The target is phosphoribosyl-dephospho-CoA transferase from Enterobacterales.

Target sequence: MQRISFALSRRRCWRRVRSCLPRRFTAYAPVGAAIALSEHDWPWRWGITGSTGYALATQQPTLHAASDLDLVIRAPEPLARDTLQRWQAQTDTLACRVDTQVETPSGAFALSEWLREGRALVKTVTGPILTASPWSRELQ

Starting minibinder sequence: MSEAFVREIRRAFPNPVLIMEPDGELTMDIYKDNVTESDVELVRRIVERVVRELGLELTITISVVRGSPDKIRPIFLFNPPQ

The two are predicted to dock like this:
Amino acid sequence: MQRISFALSRRRCWRRVRSCLPRRFTAYAPVGAAIALSEHDWPWRWGITGSTGYALATQQPTLHAASDLDLVIRAPEPLARDTLQRWQAQTDTLACRVDTQVETPSGAFALSEWLREGRALVKTVTGPILTASPWSRELQ
Amino acid sequence: MSEAFVREIRRAFPNPVLIMEPDGELTMDIYKDNVTESDVELVRRIVERVVRELGLELTITISVVRGSPDKIRPIFLFNPPQ
């Protein structure tokens, strides 16, 4: 399994992300939650996906007041458990339901389940594998 | 703007993963079992055309990564509107 990954980056657009959004989007709970989360310094790349990510990227009016916030953390290397716990605690304070997926080289897993259960289903190229060690080379 | 781009990619590659990062960077992941040089070139052509049409100054980074998560059912990081 391989992927083509690419990024488009606007110079100077970041300082005015709110001005790049339709104003109606800033009133939706998942957008406000994402902005609040972005005010922290996290030691990893992360982003907004799902319906909220789609609406922000395309400027389509696809959000609902009850929309969940779907987040992804890019984790090519093992991440510190205590920082992931801090992330989960922060997302639990937000005014909407948040689902965080952690993307590893072997596949993605649900953060809340891994933190709660000590293990998670990693969606690998050979199917889901239940593991306590999502970054294990044995999964590759 | 970005909708036309997503639609063009989806025409060639099903189920792209779209991620909006907090600094305003847009990331798209395209999953395929065997990525060829033709696939990369197709993506490059689409991206370059869209960037040219938008008249924006953009930085484009394209990479191929092994050991990606899923084949057909990746983490769907966006849902098309109904």

All structures and binding outcomes here were predicted in silico rather than measured.

## Variant 1

Ile19Thr+Met20Phe+Thr61Ile underperformed the starting design in silico. Binder Ile19 had rested against target Gly47 and Val72, and Met20 against target Leu56 and Ala57, while Met20 and Thr61 made backbone hydrogen bonds to target Ile48 and Ala7, respectively. The variant could not be placed reliably. A polar threonine or rigid phenylalanine may have disturbed the nonpolar fit, but no mutation was tested alone.

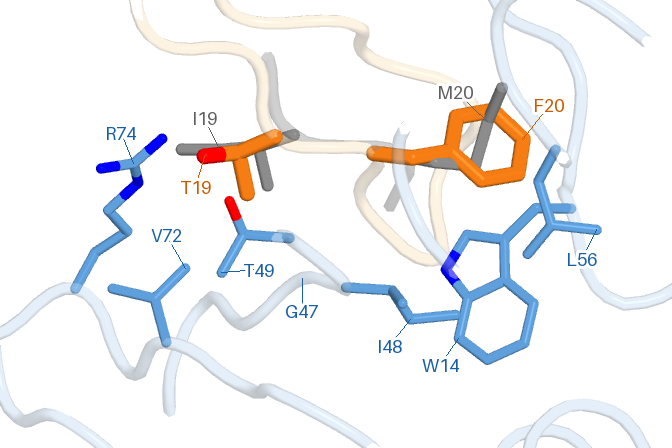
Met20Phe and Ile19Thr, with old side chains gray and new ones orange, near target residues in blue, including Gly47, Ile48, Leu56 and Val72. Each close-up shows one of several predicted models, with close polar atoms joined by dashes; the description keeps to bonds found in a majority of the models.

## Variant 2

Glu21Phe+Pro22Leu was predicted to weaken binding. In the starting design, still the current lead, Glu21 formed a salt bridge with target Arg45, and Pro22 sat against target Trp14 and Trp46. No dependable complex emerged to show which change mattered.

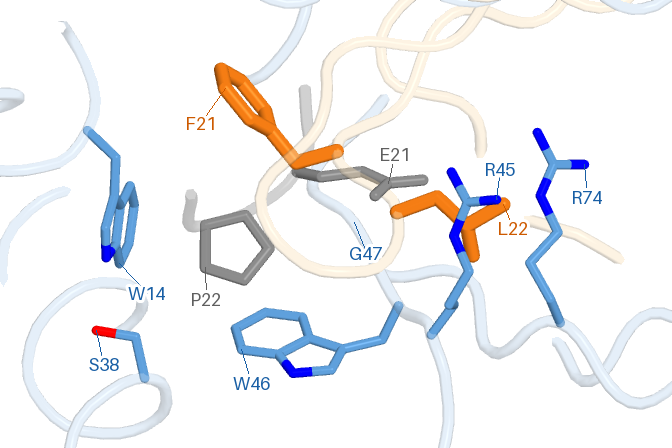
Glu21Phe+Pro22Leu overlaid on the earlier pose, with target Trp14, Arg45 and Trp46.

## Variant 3

With Pro22Thr+Ser63Ile, predicted affinity was lower than for the current lead. The mutations replaced the proline beside the target tryptophans and a strand residue whose backbone paired with target Ser5. The variant's placement was uncertain, and either could have been responsible.

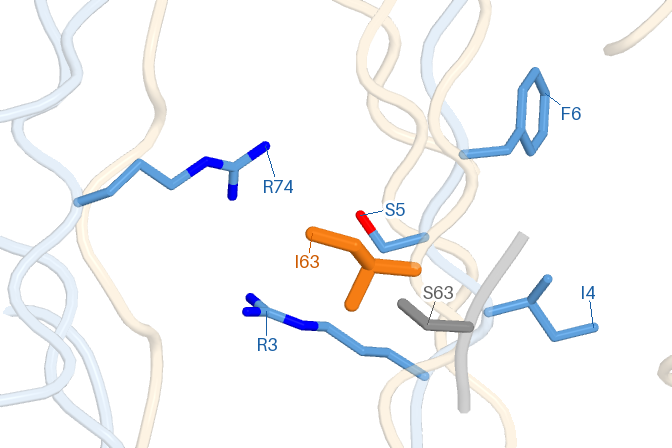
Ser63Ile overlaid on the earlier pose, with target Arg3, Ile4, Ser5 and Phe6.

## Variant 4

Pro22Lys underperformed in silico and gave no reliable bound structure. A flexible, charged lysine probably suited target Trp14 and Trp46 less well than the proline ring, and nearby target Arg45 may have repelled it.

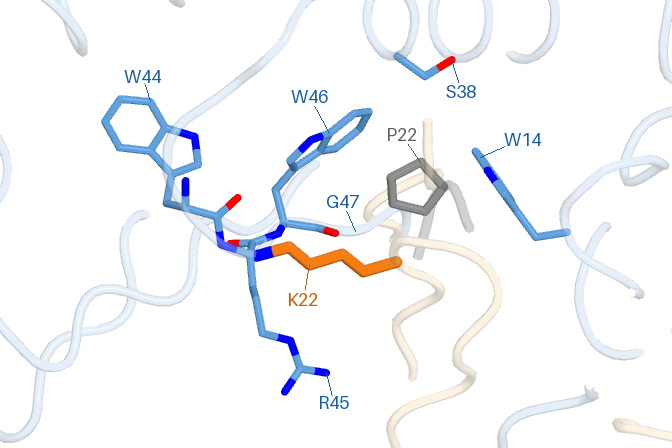
Pro22Lys overlaid on the earlier pose, with target Trp14, Arg45 and Trp46.

## Variant 5

Pro22Phe+Pro69Val+Ile75Gln left predicted affinity about the same and was not kept. The binder repositioned, with Phe22 lying against target Arg45, Trp46, Gly47, Val72 and Arg74, while binder Leu18 lost its hydrogen bond to target Thr49. Binder positions 69 and 75 made no lasting contact before or after. The aromatic ring's new contacts may have offset losses elsewhere.

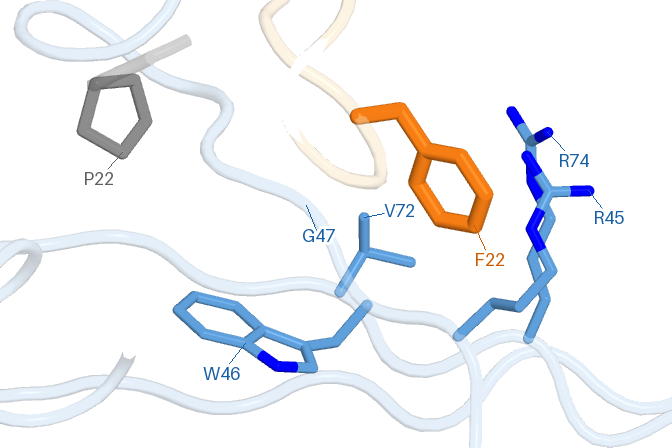
Pro22Phe, with the old binder overlaid on the new pose, near target Arg45, Trp46, Val72 and Arg74.

## Variant 6

Leu56Phe+Ser63Ala performed on a par with the current lead in silico and was set aside. Binder position 56 lost its contact with target Arg10, and positions 63 and 59 lost their backbone pairing with target Ser5 and Ser9. The contacts did not explain why these losses cost so little.

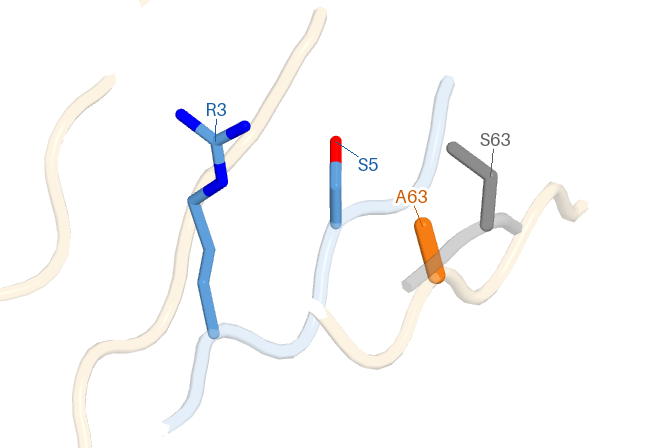
Ser63Ala beside target Arg3 and Ser5.

## Variant 7

For Asp23Leu+Val47Phe, predicted affinity was lower. Binder Asp23 had only grazed target Trp14, whereas Val47, on the second helix, leaned on target Phe6. A larger ring may have crowded that spot, but the modelled complex was too uncertain to separate the mutations.

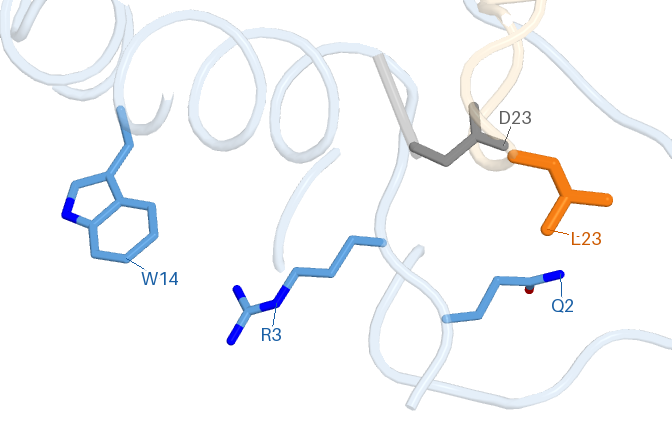
Asp23Leu with target Gln2, Arg3 and Trp14.

## Variant 8

Glu21Phe+Val65Ile outperformed the starting design in silico and became the current lead. On the binder's first strand, position 21 traded its salt bridge with target Arg45 for contact with target Arg45, Trp46, Gly47 and Arg74, and binder Asp23 took up a bridge to that same Arg45. Binder Ile65 still touched target Arg3 but lacked Val65's backbone hydrogen bond.

Aromatic rings sit well against arginine and tryptophan, making Phe21 a plausible contributor, though it was not isolated. The result also cast suspicion on Pro22Leu in variant 2.

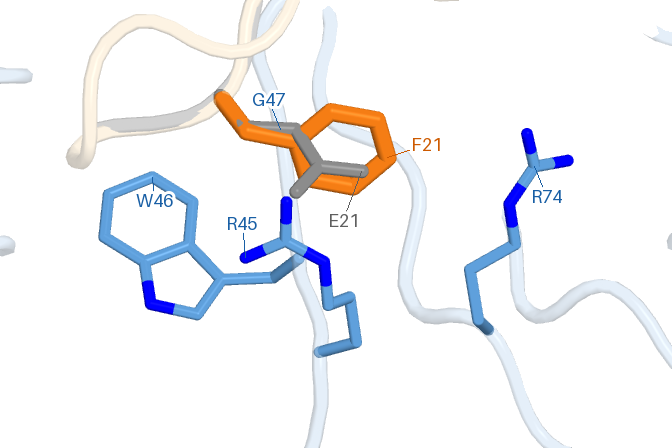
Glu21Phe with target Arg45, Trp46, Gly47 and Arg74.

## Variant 9

Ser63Glu made no appreciable difference to predicted affinity and was not carried forward. The serine had only brushed target Arg3, Ile4 and Ser5, and the glutamate found no consistent partner. As the binder moved, its Lys71 gained a salt bridge with target Glu103, perhaps balancing lost contacts with target Val72, Phe6 and Arg3.

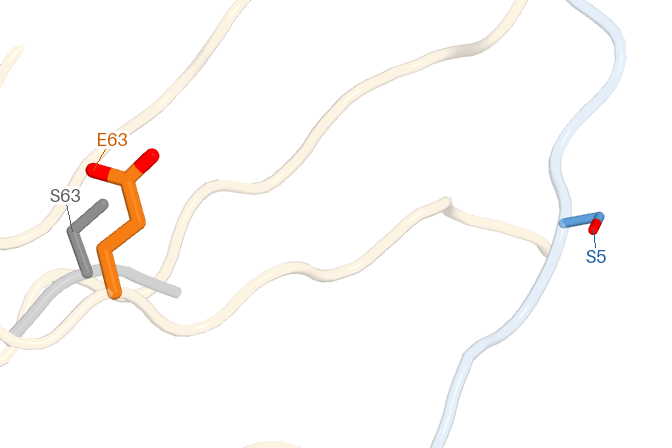
Ser63Glu beside target Ser5.

## Variant 10

Ile60Val+Asp70Glu+Leu77Ile was predicted to strengthen binding, and this variant became the current lead. On the binder's third strand, Ile60 had skimmed target Ala7 and Leu8; in the shifted complex, the smaller Val60 met target Phe6. Binder Lys71 gained a salt bridge with target Glu103, while positions 70 and 77 remained without persistent contacts. The binder may have seated better overall, but no single mutation could be credited.

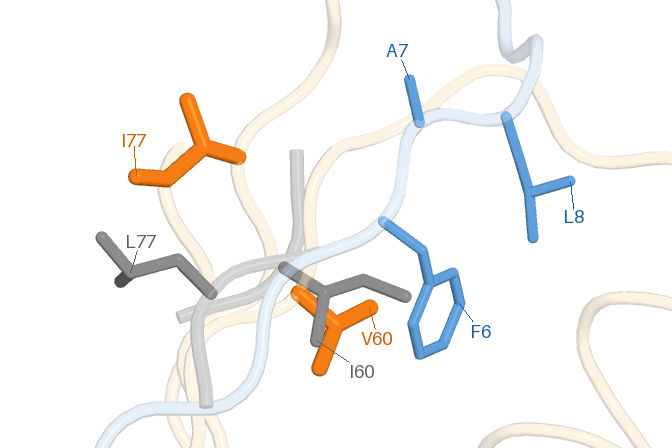
Ile60Val and Leu77Ile with target Phe6, Ala7 and Leu8.

## Variant 11

Pro22Leu underperformed the current lead by a wide margin in silico. The proline had lain against target Trp46, and the variant had no well-defined placement. Leucine is also nonpolar, so hydrophobicity alone seemed insufficient here. Ring shape may matter, since phenylalanine was tolerated among the mutations of variant 5.

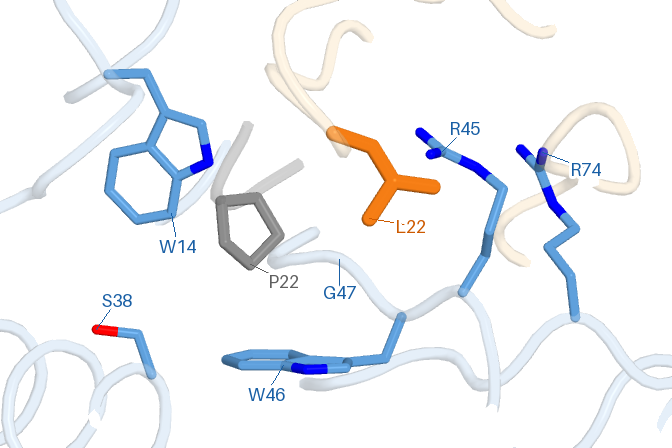
Pro22Leu overlaid on the earlier pose, with target Trp14, Ser38 and Trp46.

## Variant 12

With Leu18Asn+Asp29Glu+Ile62Glu, predicted affinity was far lower. Binder Leu18 had contacted target Tyr54, Asp29 lay near the like-charged target Glu103, and Ile62 paired its backbone with target Ile4. No trustworthy complex resulted. Making hydrophobic strand residues polar and lengthening an acid near another acid could each have contributed.

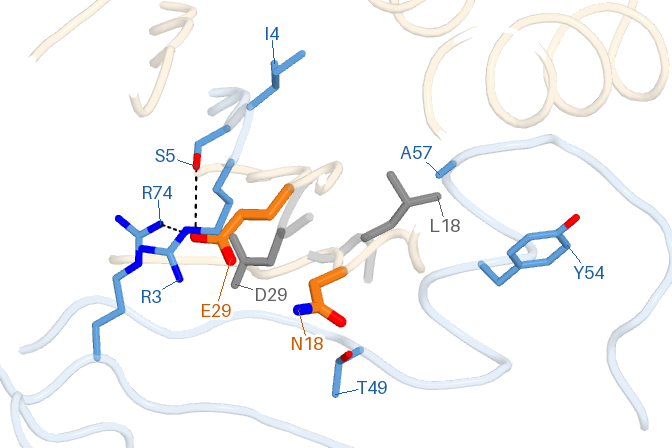
Leu18Asn and Asp29Glu with target residues including Arg3, Thr49, Tyr54 and Arg74.

## Variant 13

Ile19Tyr was predicted to weaken binding. The isoleucine had fitted against target Gly47, whereas the tyrosine reached target Thr49 and Val72. The binder moved, and its Ser2 and Glu3 gained hydrogen bonds to target Ala57 and Gln60. Those gains did not explain the decline; possibly the bulky ring spoiled the close approach to the glycine.

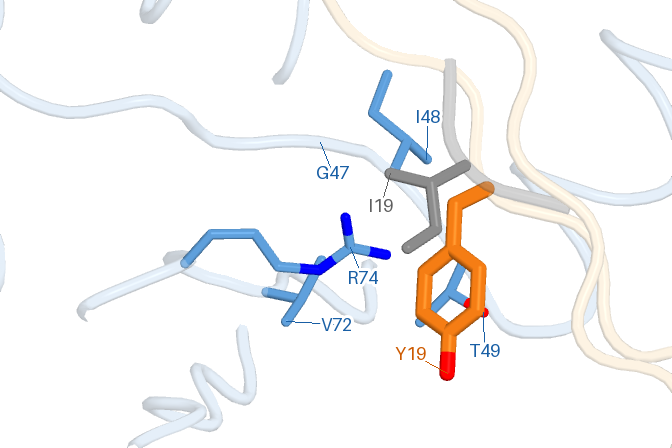
Ile19Tyr with target Gly47, Thr49 and Val72.

## Variant 14

Glu57Lys+Phe78Tyr+Asn79Asp roughly matched the current lead in silico and was not kept. Binder loop position 57 exchanged contacts with target Ser9 and Arg10 for one with Arg11, and positions 78 and 79 lost their faint contacts around target Arg12. In the altered pose, salt bridges to target Glu103 disappeared, perhaps offset by new contacts with target Thr58, Leu21 and Ala7.

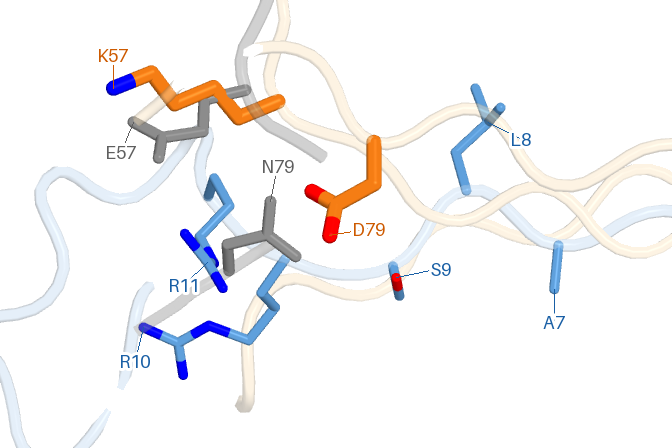
Glu57Lys and Asn79Asp with target Ala7 through Arg11.

## Variant 15

Leu18Phe+Phe21Ile+Glu57Arg underperformed in silico. The binder shifted, with Phe18 keeping the contacts to target Thr49 and Tyr54 and adding Ala57, and Arg57 settling along target Ala7 to Ser9. Binder Ile21 reached only target Arg74, losing Arg45, Trp46 and Gly47. That reduced coverage was a plausible cause, although the other mutations could not be excluded.

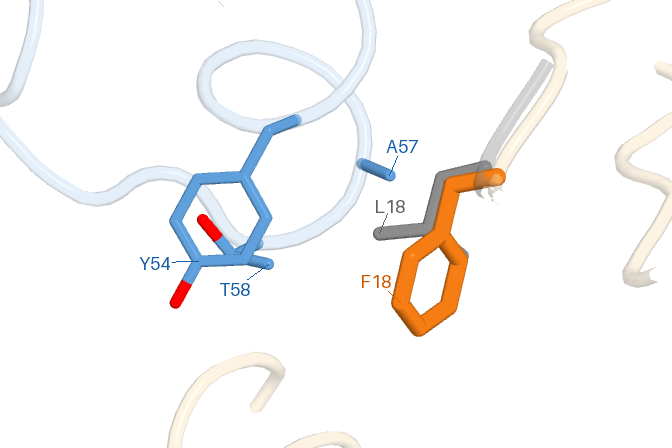
Leu18Phe with target Tyr54, Ala57 and Thr58.

## Variant 16

Ser68Gly gave a far higher predicted affinity and became the current lead. This binder loop serine had hydrogen-bonded to the backbone of target Ser106, Lys123 and Val125. Glycine instead paired its backbone with target Pro105, while binder Pro69 gained contact with target Thr124 and binder Glu3 a hydrogen bond to target Tyr54. Having no side chain and more backbone freedom, glycine may have let the loop fit more comfortably.

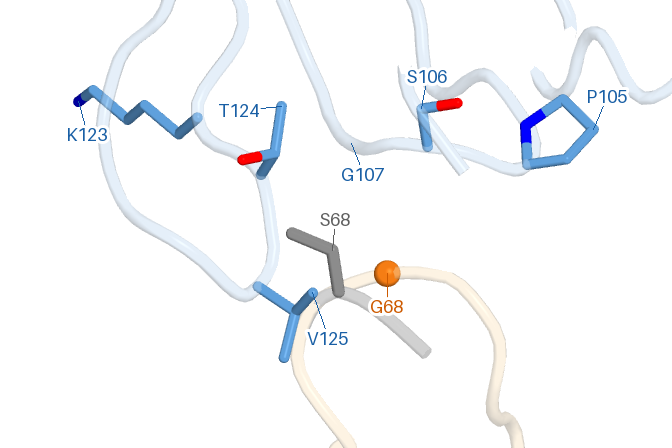
Ser68Gly with target Pro105 to Gly107 and Lys123 to Val125.

## Variant 17

Pro22Leu+Thr61Ile was predicted to weaken binding greatly. In the current lead, Pro22 nestled against target Ser38 and Trp46, and Thr61 against target Arg3. The variant could not be positioned with confidence. Pro22Leu alone had been very costly in variant 11 and could account for this, leaving the effect of Thr61Ile unknown.

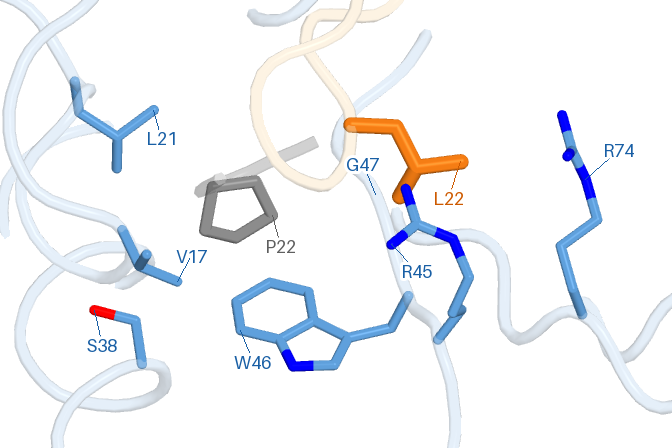
Pro22Leu overlaid on the earlier pose, with target Val17, Leu21, Ser38 and Trp46.

## Variant 18

Leu26His+Arg44His markedly underperformed in silico. Binder Leu26, on the second strand, had touched target Ala57, and Arg44, on the second helix, lay against target Ile4. Polar histidine rings may have suited these aliphatic partners poorly, but there was no reliable structure to confirm this or apportion the loss.

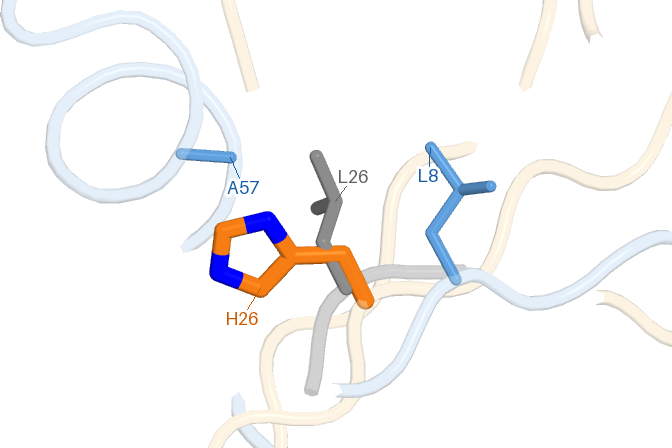
Leu26His with target Leu8 and Ala57.

## Final design

The best design overall was variant 16, carrying Glu21Phe+Ile60Val+Val65Ile+Ser68Gly+Asp70Glu+Leu77Ile. Its predicted affinity was far higher than the starting design's, and its interface was modelled with confidence.

Final sequence: MSEAFVREIRRAFPNPVLIMFPDGELTMDIYKDNVTESDVELVRRIVERVVRELGLELTVTISVIRGGPEKIRPIFIFNPPQ

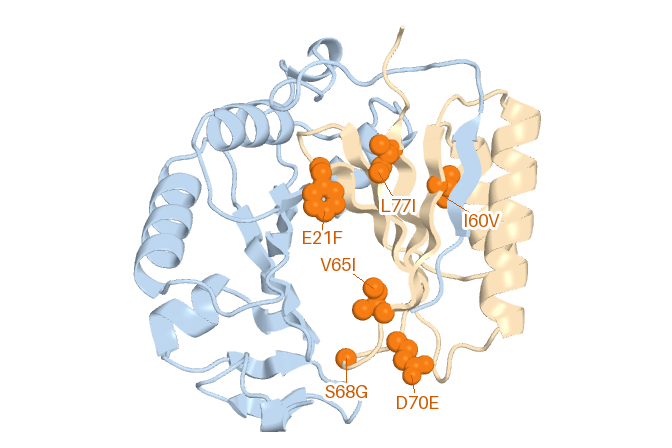
The whole final complex, with the target pale blue, the binder pale orange and the side chains that differ from the start as orange spheres.

## What the target wants from a binder

The predictions favored a nonpolar first strand, with binder Leu18 and Met20 making backbone hydrogen bonds to target Thr49 and Ile48 and covering target Tyr54, Leu56 and Ala57. Isoleucine was preferred to tyrosine at binder position 19, against target Gly47. The best designs placed aromatic Phe21 across target Arg45, Trp46 and Arg74, and Pro22 against target Trp46. The clearest gain from one mutation was glycine at binder position 68, beside target Pro105.

Around these positions, the favored design used aliphatic side chains, with binder Val47, Val51, Val60 and Ile62 covering target Ile4, Phe6 and Leu8, and binder Leu26 meeting target Ala57. Acidic binder Asp23 and Glu25 paired with target Arg45, and basic Lys71 and Arg73 with target Glu103.

The predictions argued against leucine or lysine at binder position 22 and tyrosine at 19. Less certainly, because the mutations came in combinations, they also disfavored losing the ring at 21 and placing polar residues at 18, 19, 26 or 62.